Nanobody mutations against a Chryseolinea FecR domain protein

The target is a FecR domain-containing protein from Chryseolinea, possibly one domain of a longer chain. Its site is a largely hydrophobic patch of strands, bordered by more polar loops.

Target sequence: MRYNLSVSAARSAFFVVACLTTAAFGQPPATLRLKPGENIRTTSWRDSVYRFSSYQEGQVIFISGPSPKYKMNYNVLSGDMEFISPKGDTMVLKKTPEVKLVMVGGHVFFLEPAQGYIEILIQQQLALGVQKEFVIARKDVEVSNGYSTSSNNTGAVVAYRGNSRSVTSNADLLVRINNTYFFIDQKNEAHPATKASLMKLFPDDRDKLKTYLKEQHTDFKQKDDLARLLAFCNGLAPGK

Starting nanobody: EVQLVESGGGLVQAGGSLRLSCVASGISIENSLVAWYRQPPGNERDWVATIHNGLKIYADSVKGRFTVSRDNAKNTLYLQMNSLEPEDTATYYCWDESSSIWGQGTLVTVSS

In silico complex, binder last:
Amino acid sequence: MRYNLSVSAARSAFFVVACLTTAAFGQPPATLRLKPGENIRTTSWRDSVYRFSSYQEGQVIFISGPSPKYKMNYNVLSGDMEFISPKGDTMVLKKTPEVKLVMVGGHVFFLEPAQGYIEILIQQQLALGVQKEFVIARKDVEVSNGYSTSSNNTGAVVAYRGNSRSVTSNADLLVRINNTYFFIDQKNEAHPATKASLMKLFPDDRDKLKTYLKEQHTDFKQKDDLARLLAFCNGLAPGK
Amino acid sequence: EVQLVESGGGLVQAGGSLRLSCVASGISIENSLVAWYRQPPGNERDWVATIHNGLKIYADSVKGRFTVSRDNAKNTLYLQMNSLEPEDTATYYCWDESSSIWGQGTLVTVSS
Repeated sequence: MRYNLSVSAARSAFFVVACLTTAAFGQPPATLRLKPGENIRTTSWRDSVYRFSSYQEGQVIFISGPSPKYKMNYNVLSGDMEFISPKGDTMVLKKTPEVKLVMVGGHVFFLEPAQGYIEILIQQQLALGVQKEFVIARKDVEVSNGYSTSSNNTGAVVAYRGNSRSVTSNADLLVRINNTYFFIDQKNEAHPATKASLMKLFPDDRDKLKTYLKEQHTDFKQKDDLARLLAFCNGLAPGK
Repeated sequence: EVQLVESGGGLVQAGGSLRLSCVASGISIENSLVAWYRQPPGNERDWVATIHNGLKIYADSVKGRFTVSRDNAKNTLYLQMNSLEPEDTATYYCWDESSSIWGQGTLVTVSS
């Protein structure tokens, strides 16, 4: 059965600030001030949570066939793929098994049921993917999620992934985009790019892998190191 | 005048191989996302493979057995199908993203 894009009204809330002078507005210097009840989506930084600087031409590859083209962007704070409807409304693409790939501005995203969208960087025997996350780390941060730290905890760290959260007190937040890398196997299953995942993927070659990782000083947080590792793995037999 | 024309289909024994071609005319497929789909007899169309620049992505059912490639000088998309199974029996279509057109299809029959 062919899915149409699901209509989900993402924030039809009015955008008051139409500012034409953006060149002087700075990159976040790693600090963002929030007042009680605020979150990043209600501040001037809400546009900084998008993967692309503007909505790009995109298309969904469903099992049954491709969608029409839409203007799309990926929200790294919520983990949602957003598109502009024909009426001009911003909508969220529902995550369903019918969605195989989403192309946005020449970039390909694979929808993994457990992880969400992963941007594909390199395709070899294993594929290398990345999931960008808007990470907020702040001492003295409390959140309104019912499990937030006490108000007296000055080292609390709040990591956002996928959902906006409101703070319960004034906060200065350390903000950054974090890259989490994944190996995608021949069954299209995503594994965090770690030594442990690698040992599970190639159980008969663990000694070769340990030697490679030690000799090359592989850093699993560096794309170039992972690219070289993937090339090495092309000579290995994956586990059954 | 814009067309995609598939060829290379036919009857093959299980375990065999075929190579499908999709020749584009009237458009260039070099910078486009191009894909293979297939429609088994009496069933709905299934995605098979996508190529975009150097990126190649495959459906689970064909990964490791099928290889998609593109020859930009010949404006041609290829699908190399190895280790064919009866379940691979289908009409195979190519699709070009930039023009949003489909080819007419080429029939592949895999006999046991």

Numbering is sequential along each chain, not by an antibody scheme. All structures and outcomes here come from computation, not from an assay.

At the start, the nanobody's framework residues Tyr37, Arg45 and Trp47 hydrogen bond to the target backbone from Phe62 to Ser64. CDR2 covers target Leu101, Met103 and Val108, while CDR3 lies by Gln59 and Lys69. Each round mutates the reference, the best design so far, and is compared with it.

Round 1 makes E97P and S98A in CDR3, and the pair is predicted to be strongly deleterious. The backbone of Glu97 originally hydrogen bonds to target Lys69, which Ser98 only grazes. The variant cannot be placed reliably. Proline may distort the loop, but the two mutations are not separated.

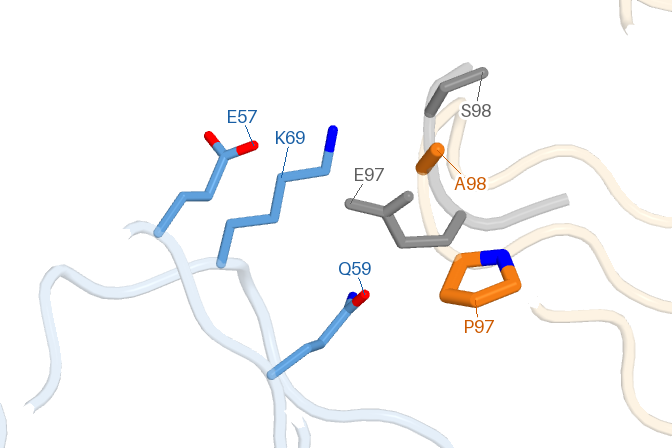
E97P and S98A near target Gln59 and Lys69, with old side chains gray, new ones orange and target residues blue. Throughout, dashed lines are the polar contacts of just the one model drawn; the description keeps to bonds found in a majority of the models.

Round 2 tries E97Q and S98T, and predicted binding is improved. Gln97 keeps the backbone bond to target Lys69, adds a hydrogen bond to Gln59 and rests against Met103, while Thr98 makes its own backbone bond to Lys69. A neutral amide plausibly suits this partly hydrophobic spot better than a carboxylate, though either mutation could be responsible. Both enter the reference.

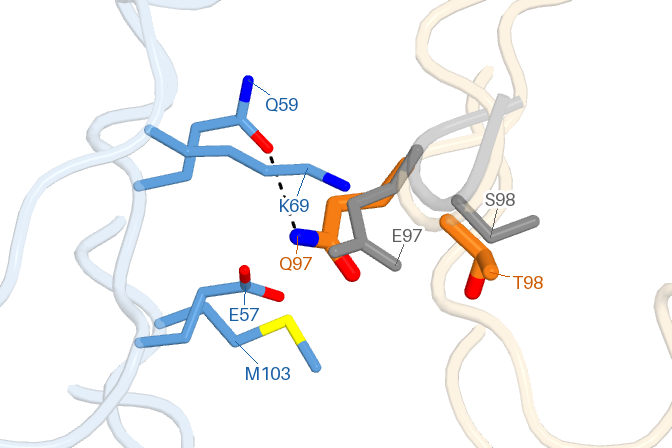
E97Q and S98T with target Gln59, Lys69 and Met103.

Round 3, H52K in CDR2, is predicted to be neutral. His52 touches target Met103 and Val108, whereas lysine keeps only Val108 and finds no polar partner. Histidine stays.

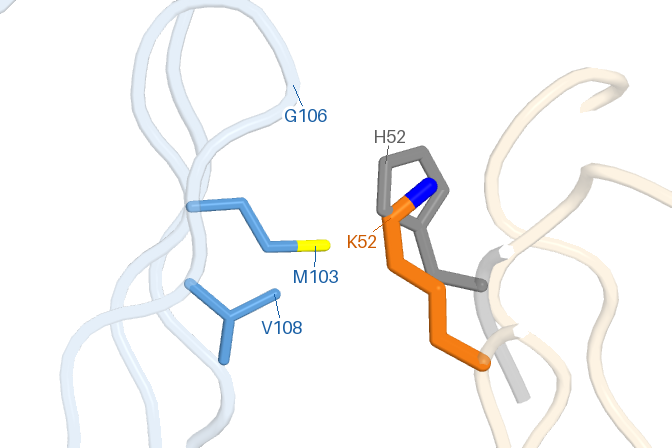
H52K beside target Met103, Gly106 and Val108.

Round 4 combines Y58H in CDR2 with Q97I and ranks far worse. His58 preserves the backbone bond to target Asn188. Ile97 still meets target Lys69 and Met103, but can only lean on Gln59 where glutamine hydrogen bonds to it. That lost bond is a possible cause, although replacing the tyrosine may also matter.

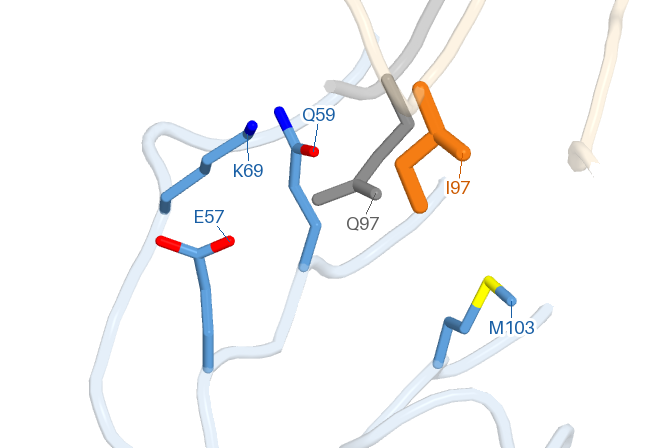
Q97I among target Gln59, Lys69 and Met103.

In round 5, I57L in CDR2 leaves predicted binding unchanged. Leucine extends the contact with target Leu101 to Phe110 and Asn188, and binder Asn53 gains a hydrogen bond to target Gln123. The added contacts bring no evident advantage, and the reference stands.

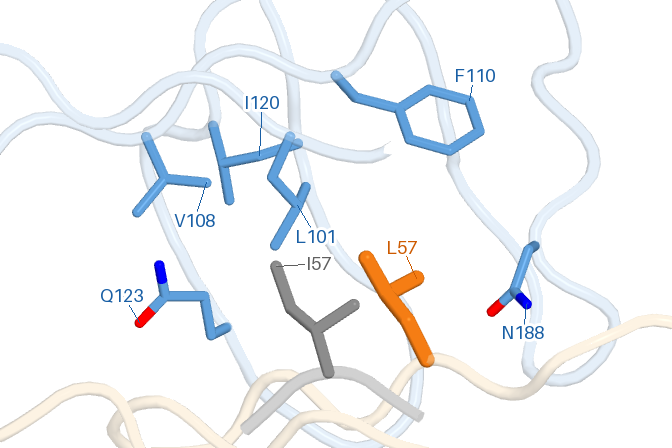
I57L with target Leu101, Phe110, Gln123 and Asn188.

Round 6 pairs I57L with T98V and is also predicted to be neutral, so neither is adopted. Leu57 sits as in round 5, and Val98 keeps the backbone bond to target Lys69, suggesting that the threonine hydroxyl is dispensable.

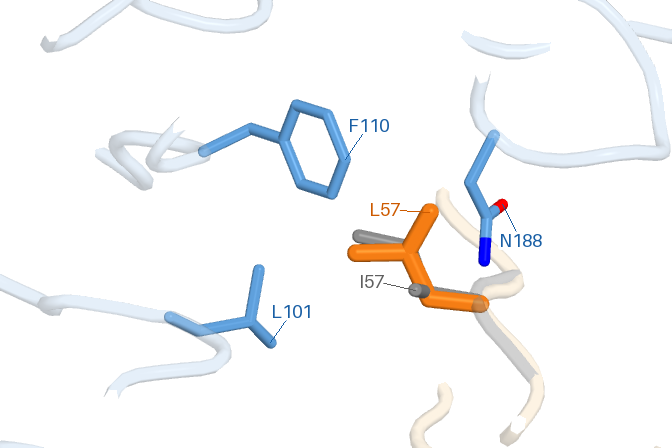
I57L near target Leu101, Phe110 and Asn188, with the old binder superposed on the new pose.

Round 7 introduces K56R in CDR2 and W95F in CDR3, a combination computed to be highly unfavorable. In the reference, Lys56 just brushes target Gln123, while Trp95 spans Gln59, Ile61 and Pro66. No trustworthy complex emerges for the variant. The smaller ring is the likelier culprit, but it is not tested alone.

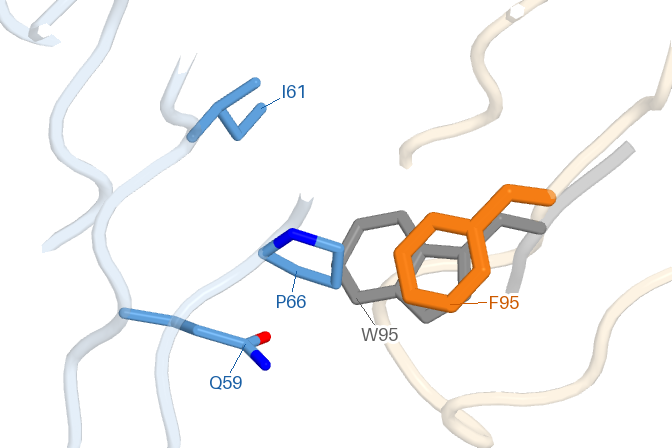
W95F against target Gln59, Ile61 and Pro66.

With L55W and I57L in round 8, the nanobody is predicted to bind more tightly. In CDR2, Leu55 touches target Val108 and Gln123, whereas Trp55 reaches across Leu101, Phe110, Ile120, Gln123 and Ala127. Leu57 again adds target Phe110 and Asn188. Since I57L alone is neutral, the gain probably comes from the broad indole covering more hydrophobic surface. Both mutations are carried forward.

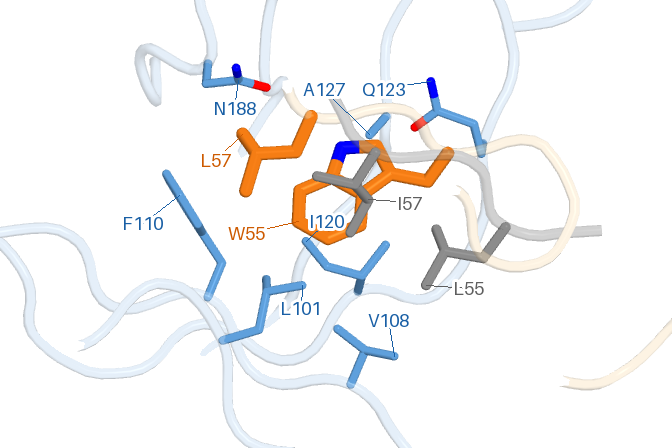
L55W and I57L with target Leu101, Phe110, Ile120, Gln123 and Ala127.

Round 9 tests Q97H, and predicted binding is reduced. Histidine retains the hydrogen bond to target Gln59 and the contact with Met103, and also presses against Gln59. The contacts do not explain the loss, and Gln97 remains.

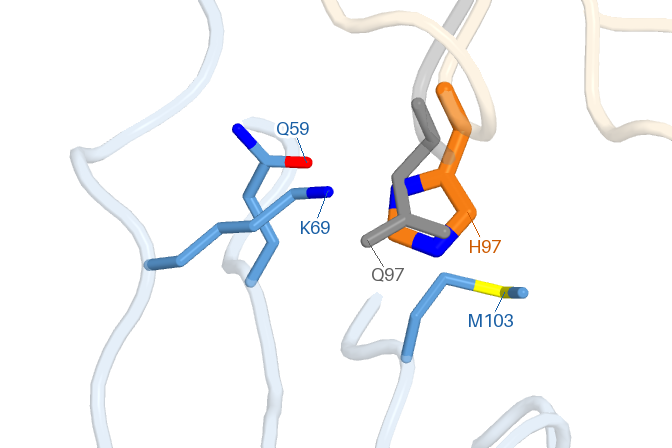
Q97H beside target Gln59, Lys69 and Met103.

Round 10, S100R in CDR3, ranks far worse. Ser100 lies at the fringe of target Gln59 and Lys69, and with arginine the binding mode becomes uncertain. A long cationic side chain may crowd this edge or repel the target's lysine.

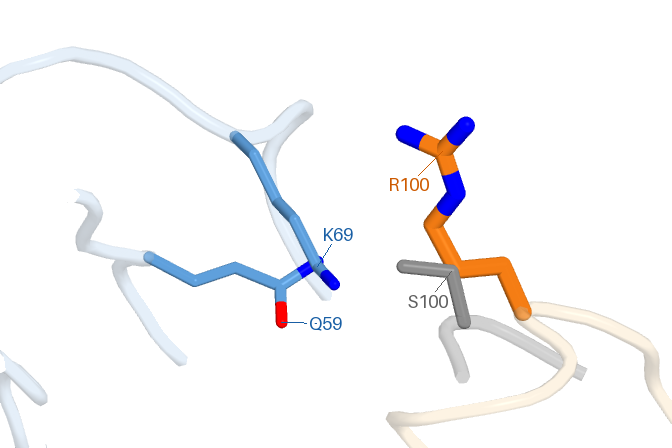
S100R near target Gln59 and Lys69.

Round 11 makes G54N in CDR2, with essentially no change in predicted binding. Either residue only skims target Gln123. Binder Trp55 loses target Ala127 and binder Gln97 loses target Met103, apparently at little cost. Glycine is retained.

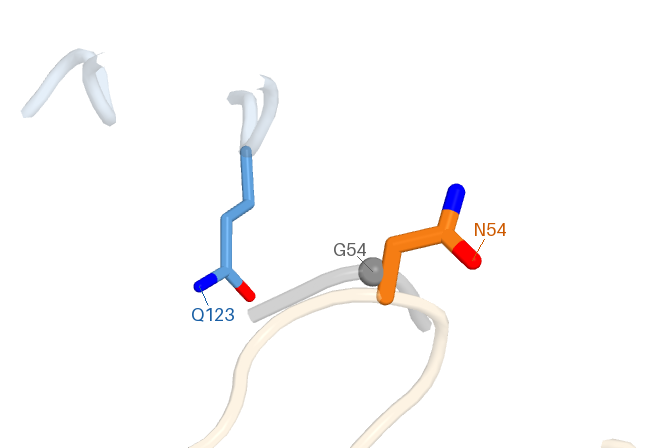
G54N next to target Gln123.

In round 12, L57Q is predicted to be neutral. Glutamine still touches target Leu101 and Asn188, giving up Phe110 for a hydrogen bond to Asn188. This looks like an even trade where hydrophobic and polar surfaces meet, and the reference keeps leucine.

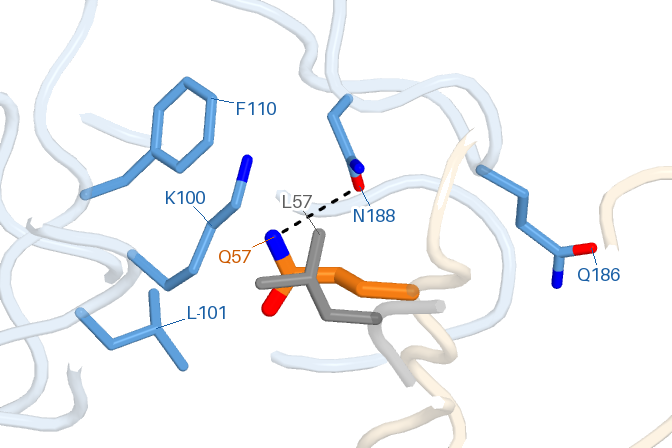
L57Q with target Leu101, Phe110 and Asn188.

Round 13 joins L33N in CDR1 to S100N, and predicted binding is sharply reduced. Leu33 normally rests on target Met103 and Ser100 hardly engages the target, but the variant's placement is too doubtful to assign contacts. A polar amide may be a poor partner for the methionine, although position 100 could equally be intolerant of change.

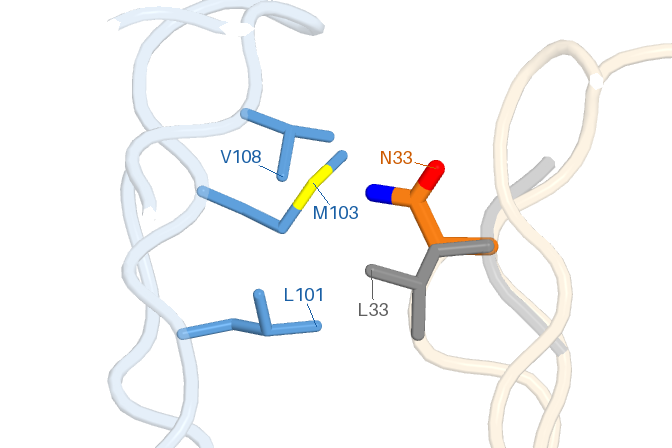
L33N near target Leu101, Met103 and Val108, with the variant superposed on the earlier design's pose.

Round 14 returns to H52K, which is now computed to be favorable and joins the reference. By this stage His52 makes only glancing contact with target Met103 and Val108. Lys52 lies along both, and also touches and hydrogen bonds to Gln123. Binder Asn53 settles against target Gln123, and binder Trp55 gains packing and a hydrogen bond with target Asn188, while binder Lys63 loses its bond to the backbone of target Lys187. Only L55W and I57L distinguish this from round 3, so the altered CDR2 presumably positions the lysine to reach a partner.

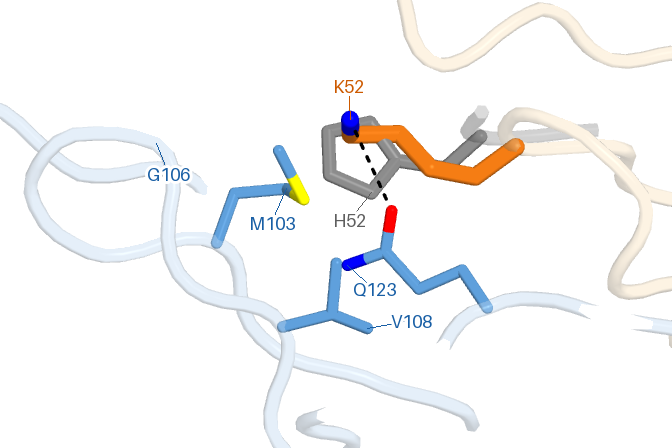
H52K with target Met103, Val108 and Gln123.

The best design carries H52K, L55W, I57L, E97Q and S98T. It ranks far better than the start, and its interface is predicted with confidence.

Final nanobody: EVQLVESGGGLVQAGGSLRLSCVASGISIENSLVAWYRQPPGNERDWVATIKNGWKLYADSVKGRFTVSRDNAKNTLYLQMNSLEPEDTATYYCWDQTSSIWGQGTLVTVSS

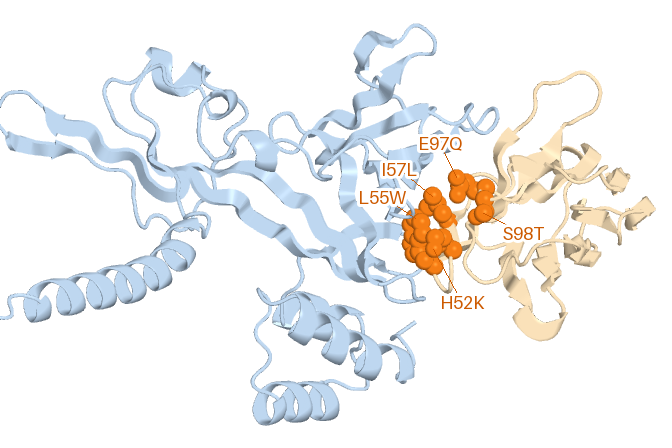
The final complex, with the target pale blue, the binder pale orange and side chains that differ from the start as orange spheres.

The predictions favor a binder that covers the hydrophobic strands and hydrogen bonds around their rim. That means a large aromatic at binder position 55, lysine at 52 once Trp55 and Leu57 are present, and glutamine at 97 facing target Gln59. Position 57 accepts leucine or glutamine, and 98 threonine or valine. The framework contacts of Tyr37, Arg45, Trp47 and Trp102 persist in the final model but are untested. It appears safest to keep Leu33 hydrophobic, Trp95 large and Ser100 small. The predictions disfavor histidine at 97 and arginine at 100 individually, while the evidence against proline or isoleucine at 97, phenylalanine at 95 and asparagine at 33 or 100 comes only from paired mutations.